# Designing a nanobody against an exo-beta-D-glucosaminidase Ig-fold domain-containing protein

The target is an exo-beta-D-glucosaminidase Ig-fold domain-containing protein from an unclassified Streptomyces.

Target sequence, possibly a single domain of the protein: MRSLGGLPDARLTVTALGRTRKGDREEARVRVGNRGRAVAAMTRLSLREARGGDRVLPTLYSDNYLWLLPGESRTVTLFWPRTAAHAGLTVRAEPFNGSPVSAGA

Starting nanobody, numbered sequentially along the chain: QVQLAETGGGLVQPGGARTLSCAASESISSFNFMGWYRQAPGKPRELVAEISSDGTLFYGDSLKGRFTISRDNAANTVNLQMNNLAPEDTALYYCNAEIIVDGIQNPYWGQGTQVTVSS

Modelled complex:
Amino acid sequence: MRSLGGLPDARLTVTALGRTRKGDREEARVRVGNRGRAVAAMTRLSLREARGGDRVLPTLYSDNYLWLLPGESRTVTLFWPRTAAHAGLTVRAEPFNGSPVSAGA
Amino acid sequence: QVQLAETGGGLVQPGGARTLSCAASESISSFNFMGWYRQAPGKPRELVAEISSDGTLFYGDSLKGRFTISRDNAANTVNLQMNNLAPEDTALYYCNAEIIVDGIQNPYWGQGTQVTVSS
């Protein structure tokens, strides 16, 4: 596979599985699912502010840059420092080959 | 607001079968995805089965082959046929429906129906 530019667009979902507080940090679990017929290549996850879309930094991910076969899903845990500044948070899943999808964390 | 109502839960003996049904307050054709999740005590919520608006089916990794999801447009329900049930299938089963608007995923959840498999 020399080029990824020929891949059909992936179709992704993100499902929030729950949030917990662990000390000074928050933890969220999400399921990223490939609902299309194409592989979802190099899918980047990012935690973002719901307003403005700015990335929340630092954020740690149990896995990232996912390669998901059609019908496959992956559960990912996100950890980030607790802050009172965020009005709401989303997780954005952006594959190389397709449009990103965002869901509330 | 979209409302989802699960029915069909209860006690089942190991090896038994059961059909869960999810009725929606909106036409089921209006959702991008509908499906079933489950959560056993002390475990995270996990996908059981999902059907997309184009009819494509998705199953949880360990559940494929024993469970079948289907859509009944006339009854406006999404159904989960569960066969060969085992104690590890004991869980609260949730109906889920999702609408994606401009890349934003909007989920809806039912209250859940308990399935208990006891030996």

Every structure described here, and every rise or fall in affinity, is a computational estimate rather than a measurement.

## CDR2 and CDR1

The first design carries E50W in CDR2 of the nanobody. The starting sequence, its parent, cannot be placed reliably on the target, so E50 has no contacts to assign. Predicted affinity is lower. The tryptophan variant also lacks a dependable pose, leaving no structural explanation, and E50 stays.

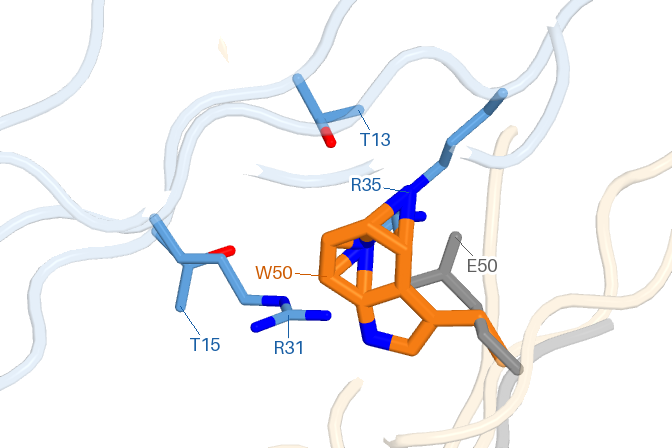
E50W beside target T13, T15, R31 and R35, with the old side chain in gray, the new one in orange and target residues in blue. Each close-up shows one of several predicted models, with close polar atoms joined by dashes; the text counts only contacts that most of the models share.

S52D changes another CDR2 residue of the same parent, again with no known contacts. This time predicted affinity is much higher. The complex takes on a defined pose, in which D52 forms salt bridges with target R11 and R35. A short, negatively charged side chain probably anchors the loop against these arginines. The S52D design becomes the parent.

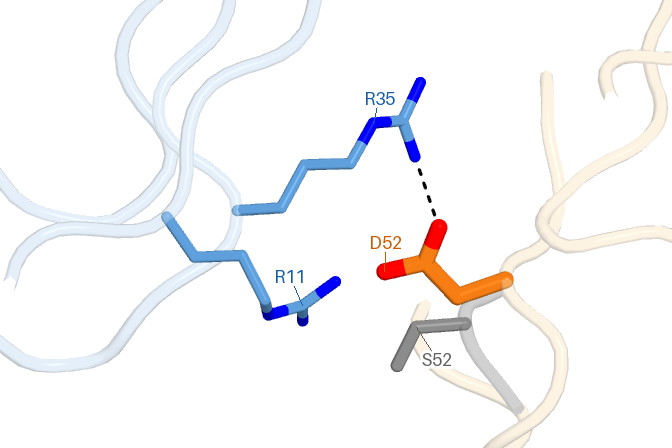
S52D with target R11 and R35.

In CDR1, the nanobody's F33 rests against target T13 and R35. Replacing it through F33E gives a much lower predicted affinity, and the pose becomes uncertain. An acid might seem a natural partner for R35, but the flat ring probably supplies packing against the threonine and arginine that glutamate cannot match.

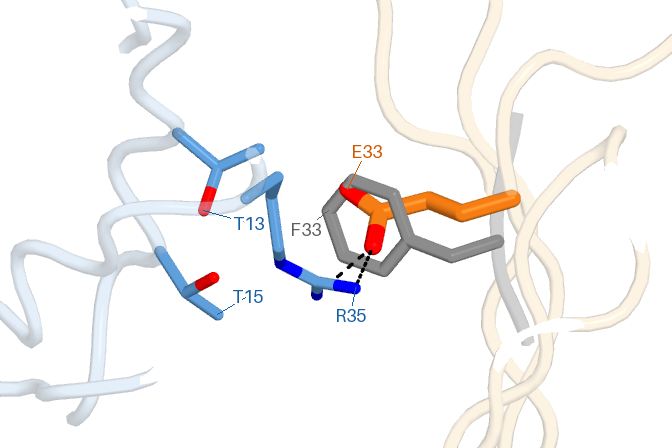
F33E with target T13, T15 and R35.

D52Y puts an aromatic ring in place of the aspartate that pairs with target R11 and R35. Predicted affinity is far lower, and no reliable binding mode emerges. Tyrosine can stack on arginine, but it is bulky and uncharged, so the loss of charge pairing is a likely cause. The parent keeps D52.

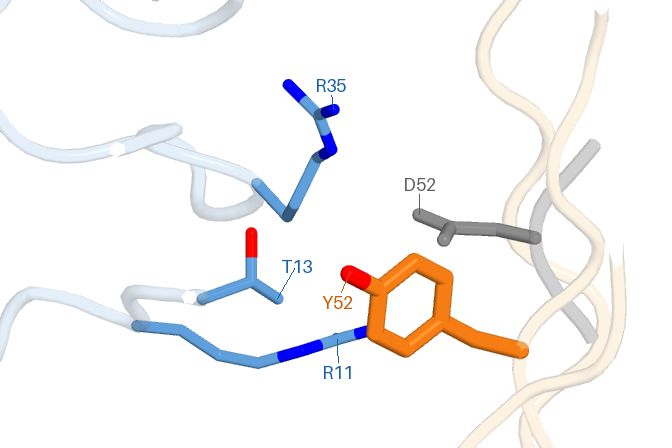
D52Y with target R11, T13 and R35.

## CDR3 and the ring at position 33

The nanobody's G103, in CDR3, makes a main-chain hydrogen bond with the backbone of target S102. With G103W, predicted affinity is much lower and the model cannot settle on a placement. Glycine permits close approach and backbone angles that other residues disfavor. Tryptophan may crowd the contact or reshape the loop.

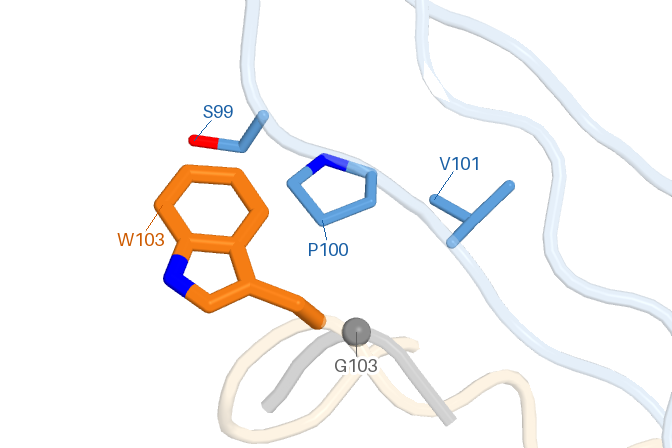
G103W with target S99, P100 and V101.

E98I alters a CDR3 glutamate that only grazes target T15. The design has a far lower predicted affinity, with no trustworthy pose. So light a contact does not account for the loss. E98 may help shape the loop or add to the nanobody's attraction to a basic surface.

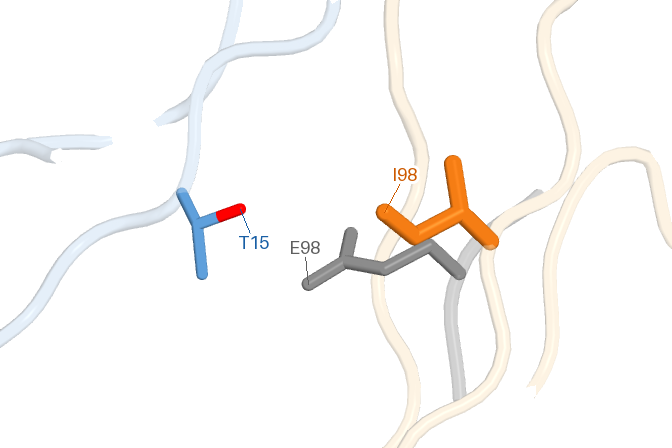
E98I with target T15.

F33R places a positive charge where the nanobody's phenylalanine packs against target T13 and R35. Predicted affinity is much lower than the parent's. R33 still lies against T13 and adds hydrogen bonds to target T15 and the V14 backbone, but it sits near the like charges of target R31 and R35.

CDR3 changes too: I104 packs on target S102, while G103 loses its backbone bond to that residue and Q105 stops packing on target V14. Repulsion, loss of the ring and the disturbed loop plausibly outweigh the new bonds.

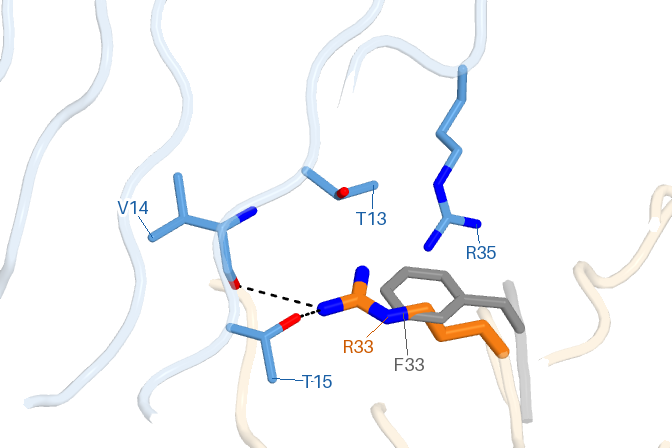
F33R with target T13, V14, T15 and R35.

F33V tests a small, uncharged side chain at the same contact with target T13 and R35. Here too predicted affinity is far lower, and the docking is unresolved. Hydrophobicity alone seems insufficient. Taken with the glutamate and arginine designs, this suggests that the site needs the reach and flat face of a ring, so F33 remains.

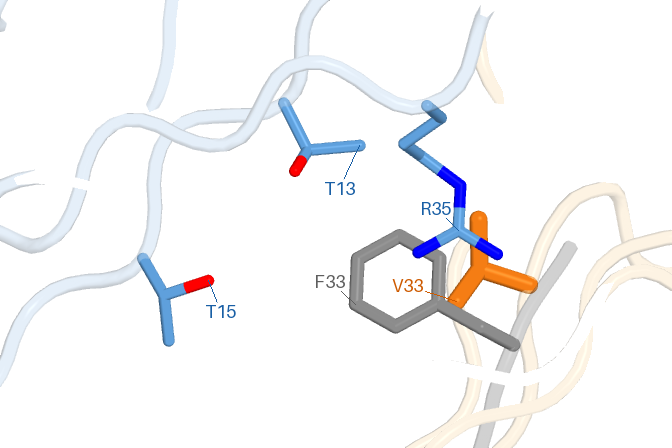
F33V with target T13, T15 and R35.

The nanobody's I104 makes only glancing contact with target S102. Shortening it with I104S yields a much lower predicted affinity and leaves the complex without a clear geometry. The old contact says little about why. A bulky side chain here may support the CDR3 conformation or shield nearby backbone hydrogen bonds from water.

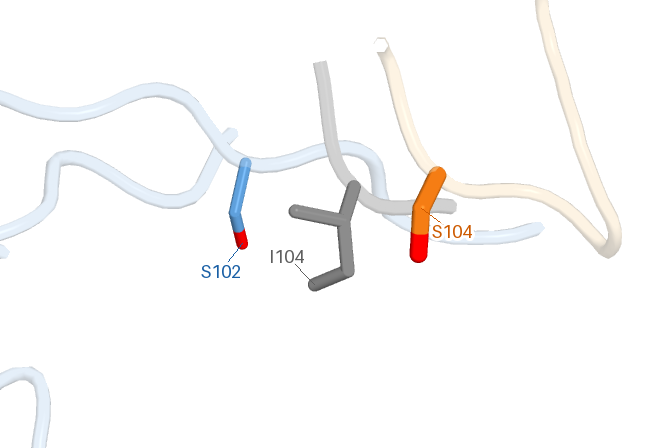
I104S with target S102.

Q105Y replaces a well-connected CDR3 residue. The glutamine packs against target T13 and V14 and hydrogen-bonds to the V14 backbone, while its own main chain bonds to that of target S102. Predicted affinity is much lower for the tyrosine design, which has no dependable pose. A slim, flexible side chain ending in an amide probably fits between these target strands in a way that a rigid ring cannot.

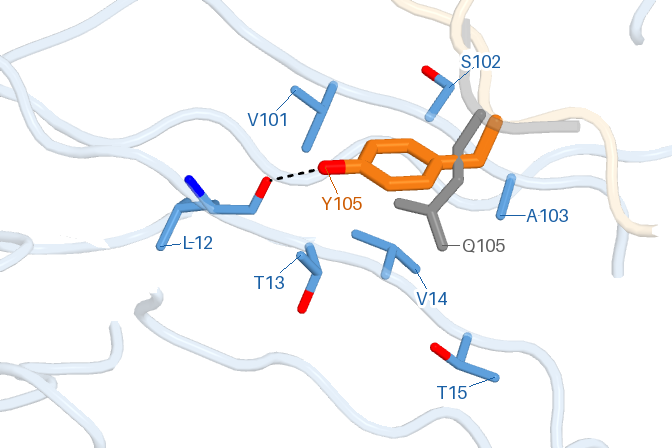
Q105Y with target residues including T13, V14, T15 and S102.

Q105W offers a larger ring, with its own hydrogen-bond donor, in place of the same contacts to target T13, V14 and S102. Again predicted affinity is far lower and the placement is uncertain. Both aromatic results are consistent with a confined site that needs a precisely positioned polar group. Q105 is retained.

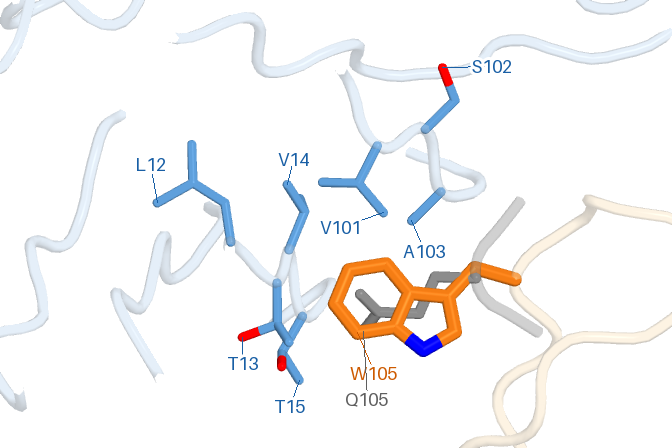
Q105W laid onto the parent's pose, with target residues including T13, V14, T15 and S102.

The nanobody's I100 brushes target T13 and V101. The I100T design has a much lower predicted affinity, and its orientation on the target is undefined. Threonine keeps the branched shape but is smaller and more polar. The sparse contacts leave the cause open, although isoleucine may help organize the loop's hydrophobic packing.

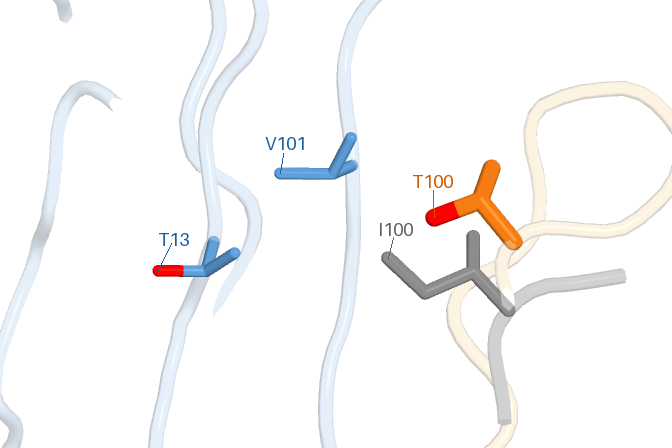
I100T with target T13 and V101.

## Contacts with the target's arginines and S102

D52T substitutes a small, neutral residue for the aspartate bridging to target R11 and R35. Relative to the parent, which still carries only S52D, predicted affinity is far lower. T52 makes no lasting contact with the target. The nanobody's F33 also stops packing on R35, and its E50 loses a salt bridge to target R31 while coming to rest against R35. Serine, tyrosine and threonine all fare worse than aspartate at position 52, which points to negative charge as the useful property.

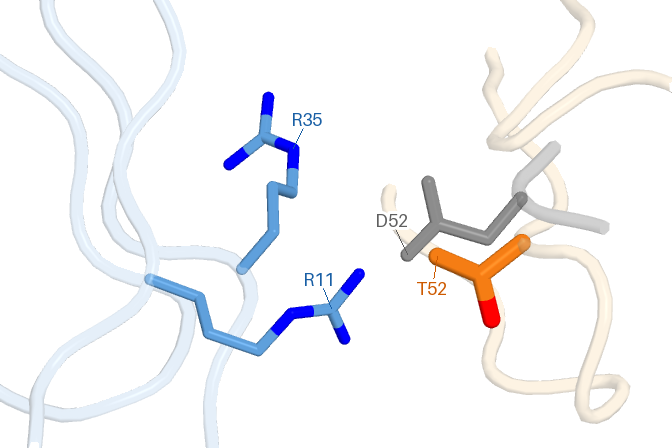
D52T with target R11 and R35.

I104Y introduces a ring at the CDR3 position where isoleucine just reaches target S102. Predicted affinity is higher. Y104 now packs against S102, probably because its broad side chain covers more of the strand surface. The order of tyrosine over isoleucine over serine fits a preference for bulk here. S52D/I104Y becomes the parent.

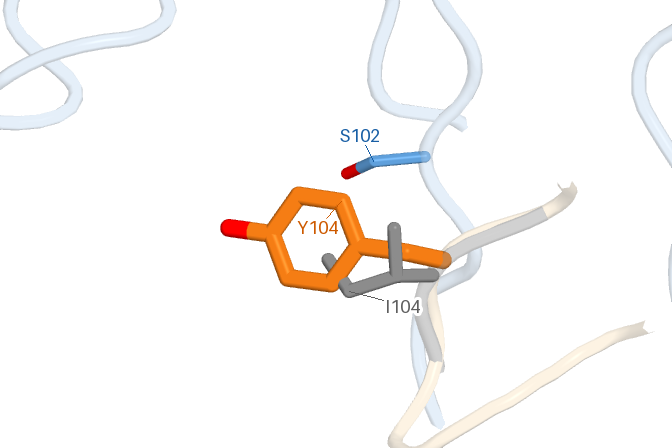
I104Y with target S102.

F33Y adds a hydroxyl to the CDR1 ring that lies against target T13 and R35. The result is a lower predicted affinity. Y33 keeps that packing and hydrogen-bonds to target R11, and framework Y37 gains a hydrogen bond to target T15. However, the nanobody's D52 loses its salt bridge to R35. The hydroxyl may disturb the polar network around the arginines at a cost greater than its benefit. The mutation is not kept.

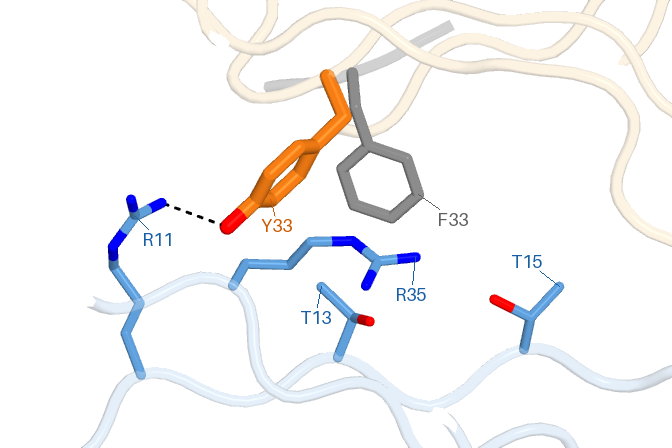
F33Y with target R11, T13, T15 and R35.

I99R changes a CDR3 residue of the nanobody that has no persistent contact with the target. Predicted affinity is higher with the arginine. R99 makes no stable target contact either, while framework Y37 stops packing on target T15 and D52 loses its salt bridge to target R11. These changes do not explain the gain, which may come from an indirect effect on the loop. S52D/I99R/I104Y is the new parent.

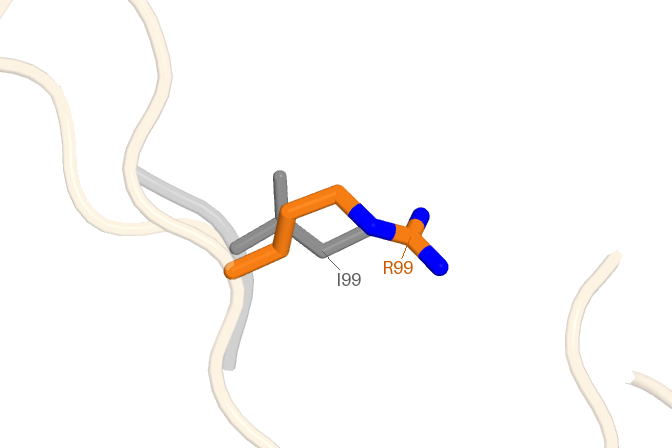
I99R, with no target residue close enough to be drawn.

F33Y is now made in this parent, where the phenylalanine still packs against target T13 and R35. Predicted affinity is much lower. As before, Y33 preserves the packing and bonds to target R11. This time the nanobody's Y37 regains its packing on target T15, but Q105 loses a hydrogen bond to that threonine. In both backgrounds the hydroxyl's new bond comes with the loss of another polar contact, suggesting that tyrosine slightly misaligns the interface. F33 stays.

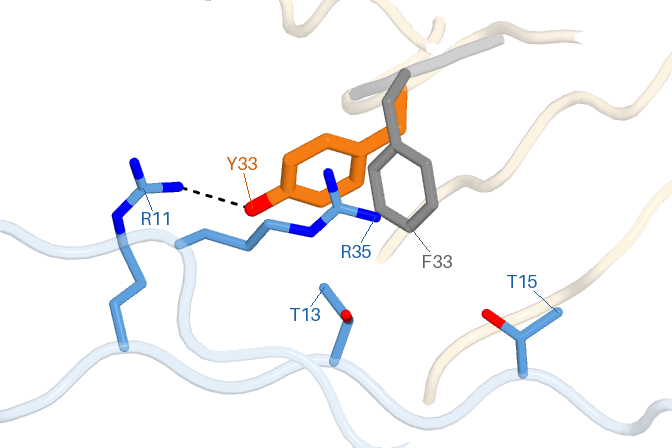
F33Y in the I99R-containing parent, with target R11, T13, T15 and R35.

## The whole interface

The best design overall is S52D/I99R/I104Y. Its predicted affinity is much higher than that of the starting nanobody, and its interface is modelled with confidence.

Final sequence: QVQLAETGGGLVQPGGARTLSCAASESISSFNFMGWYRQAPGKPRELVAEIDSDGTLFYGDSLKGRFTISRDNAANTVNLQMNNLAPEDTALYYCNAERIVDGYQNPYWGQGTQVTVSS

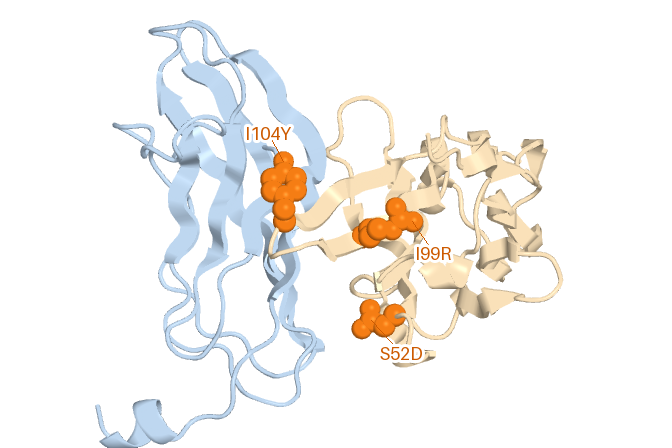
The final complex, with the target in pale blue, the nanobody in pale orange and side chains that differ from the start as orange spheres.

## What this target wants from a binder

The predictions favor acidic residues in CDR2 facing the target's arginines. In the final model, the nanobody's D52 pairs with target R35, and E50 pairs with both R31 and R35. Beside them, position 33 does best with phenylalanine, packed against target T13 and R35. The nanobody's F58 also covers target R35 and G71. Its framework extends the contact, with Y37 against target L17 and R31, L47 against R31, and P44 and R45 at target R29. F58 and these framework residues are not varied, so their preferences remain untested.

In CDR3, the predictions favor glycine at 103, a large aromatic residue at 104 and glutamine at 105. The nanobody's G103 and Q105 bond main chain to main chain with target S102, and Q105 also engages target T13, V14 and T15. Its Y104 packs against target S102 and A103 and hydrogen-bonds to the backbone of target G104. The nanobody's E98, R99 and I100 are preferred over the alternatives tried, for reasons their target contacts do not reveal.

The changes to avoid, on these predictions, are removing the nanobody's negative charge at 50, 52 or 98, placing large rings at 103 or 105, and putting small polar residues at 100 or 104. At position 33, a charge of either sign, a smaller side chain and even an added hydroxyl all lower predicted affinity, including when they bring new hydrogen bonds.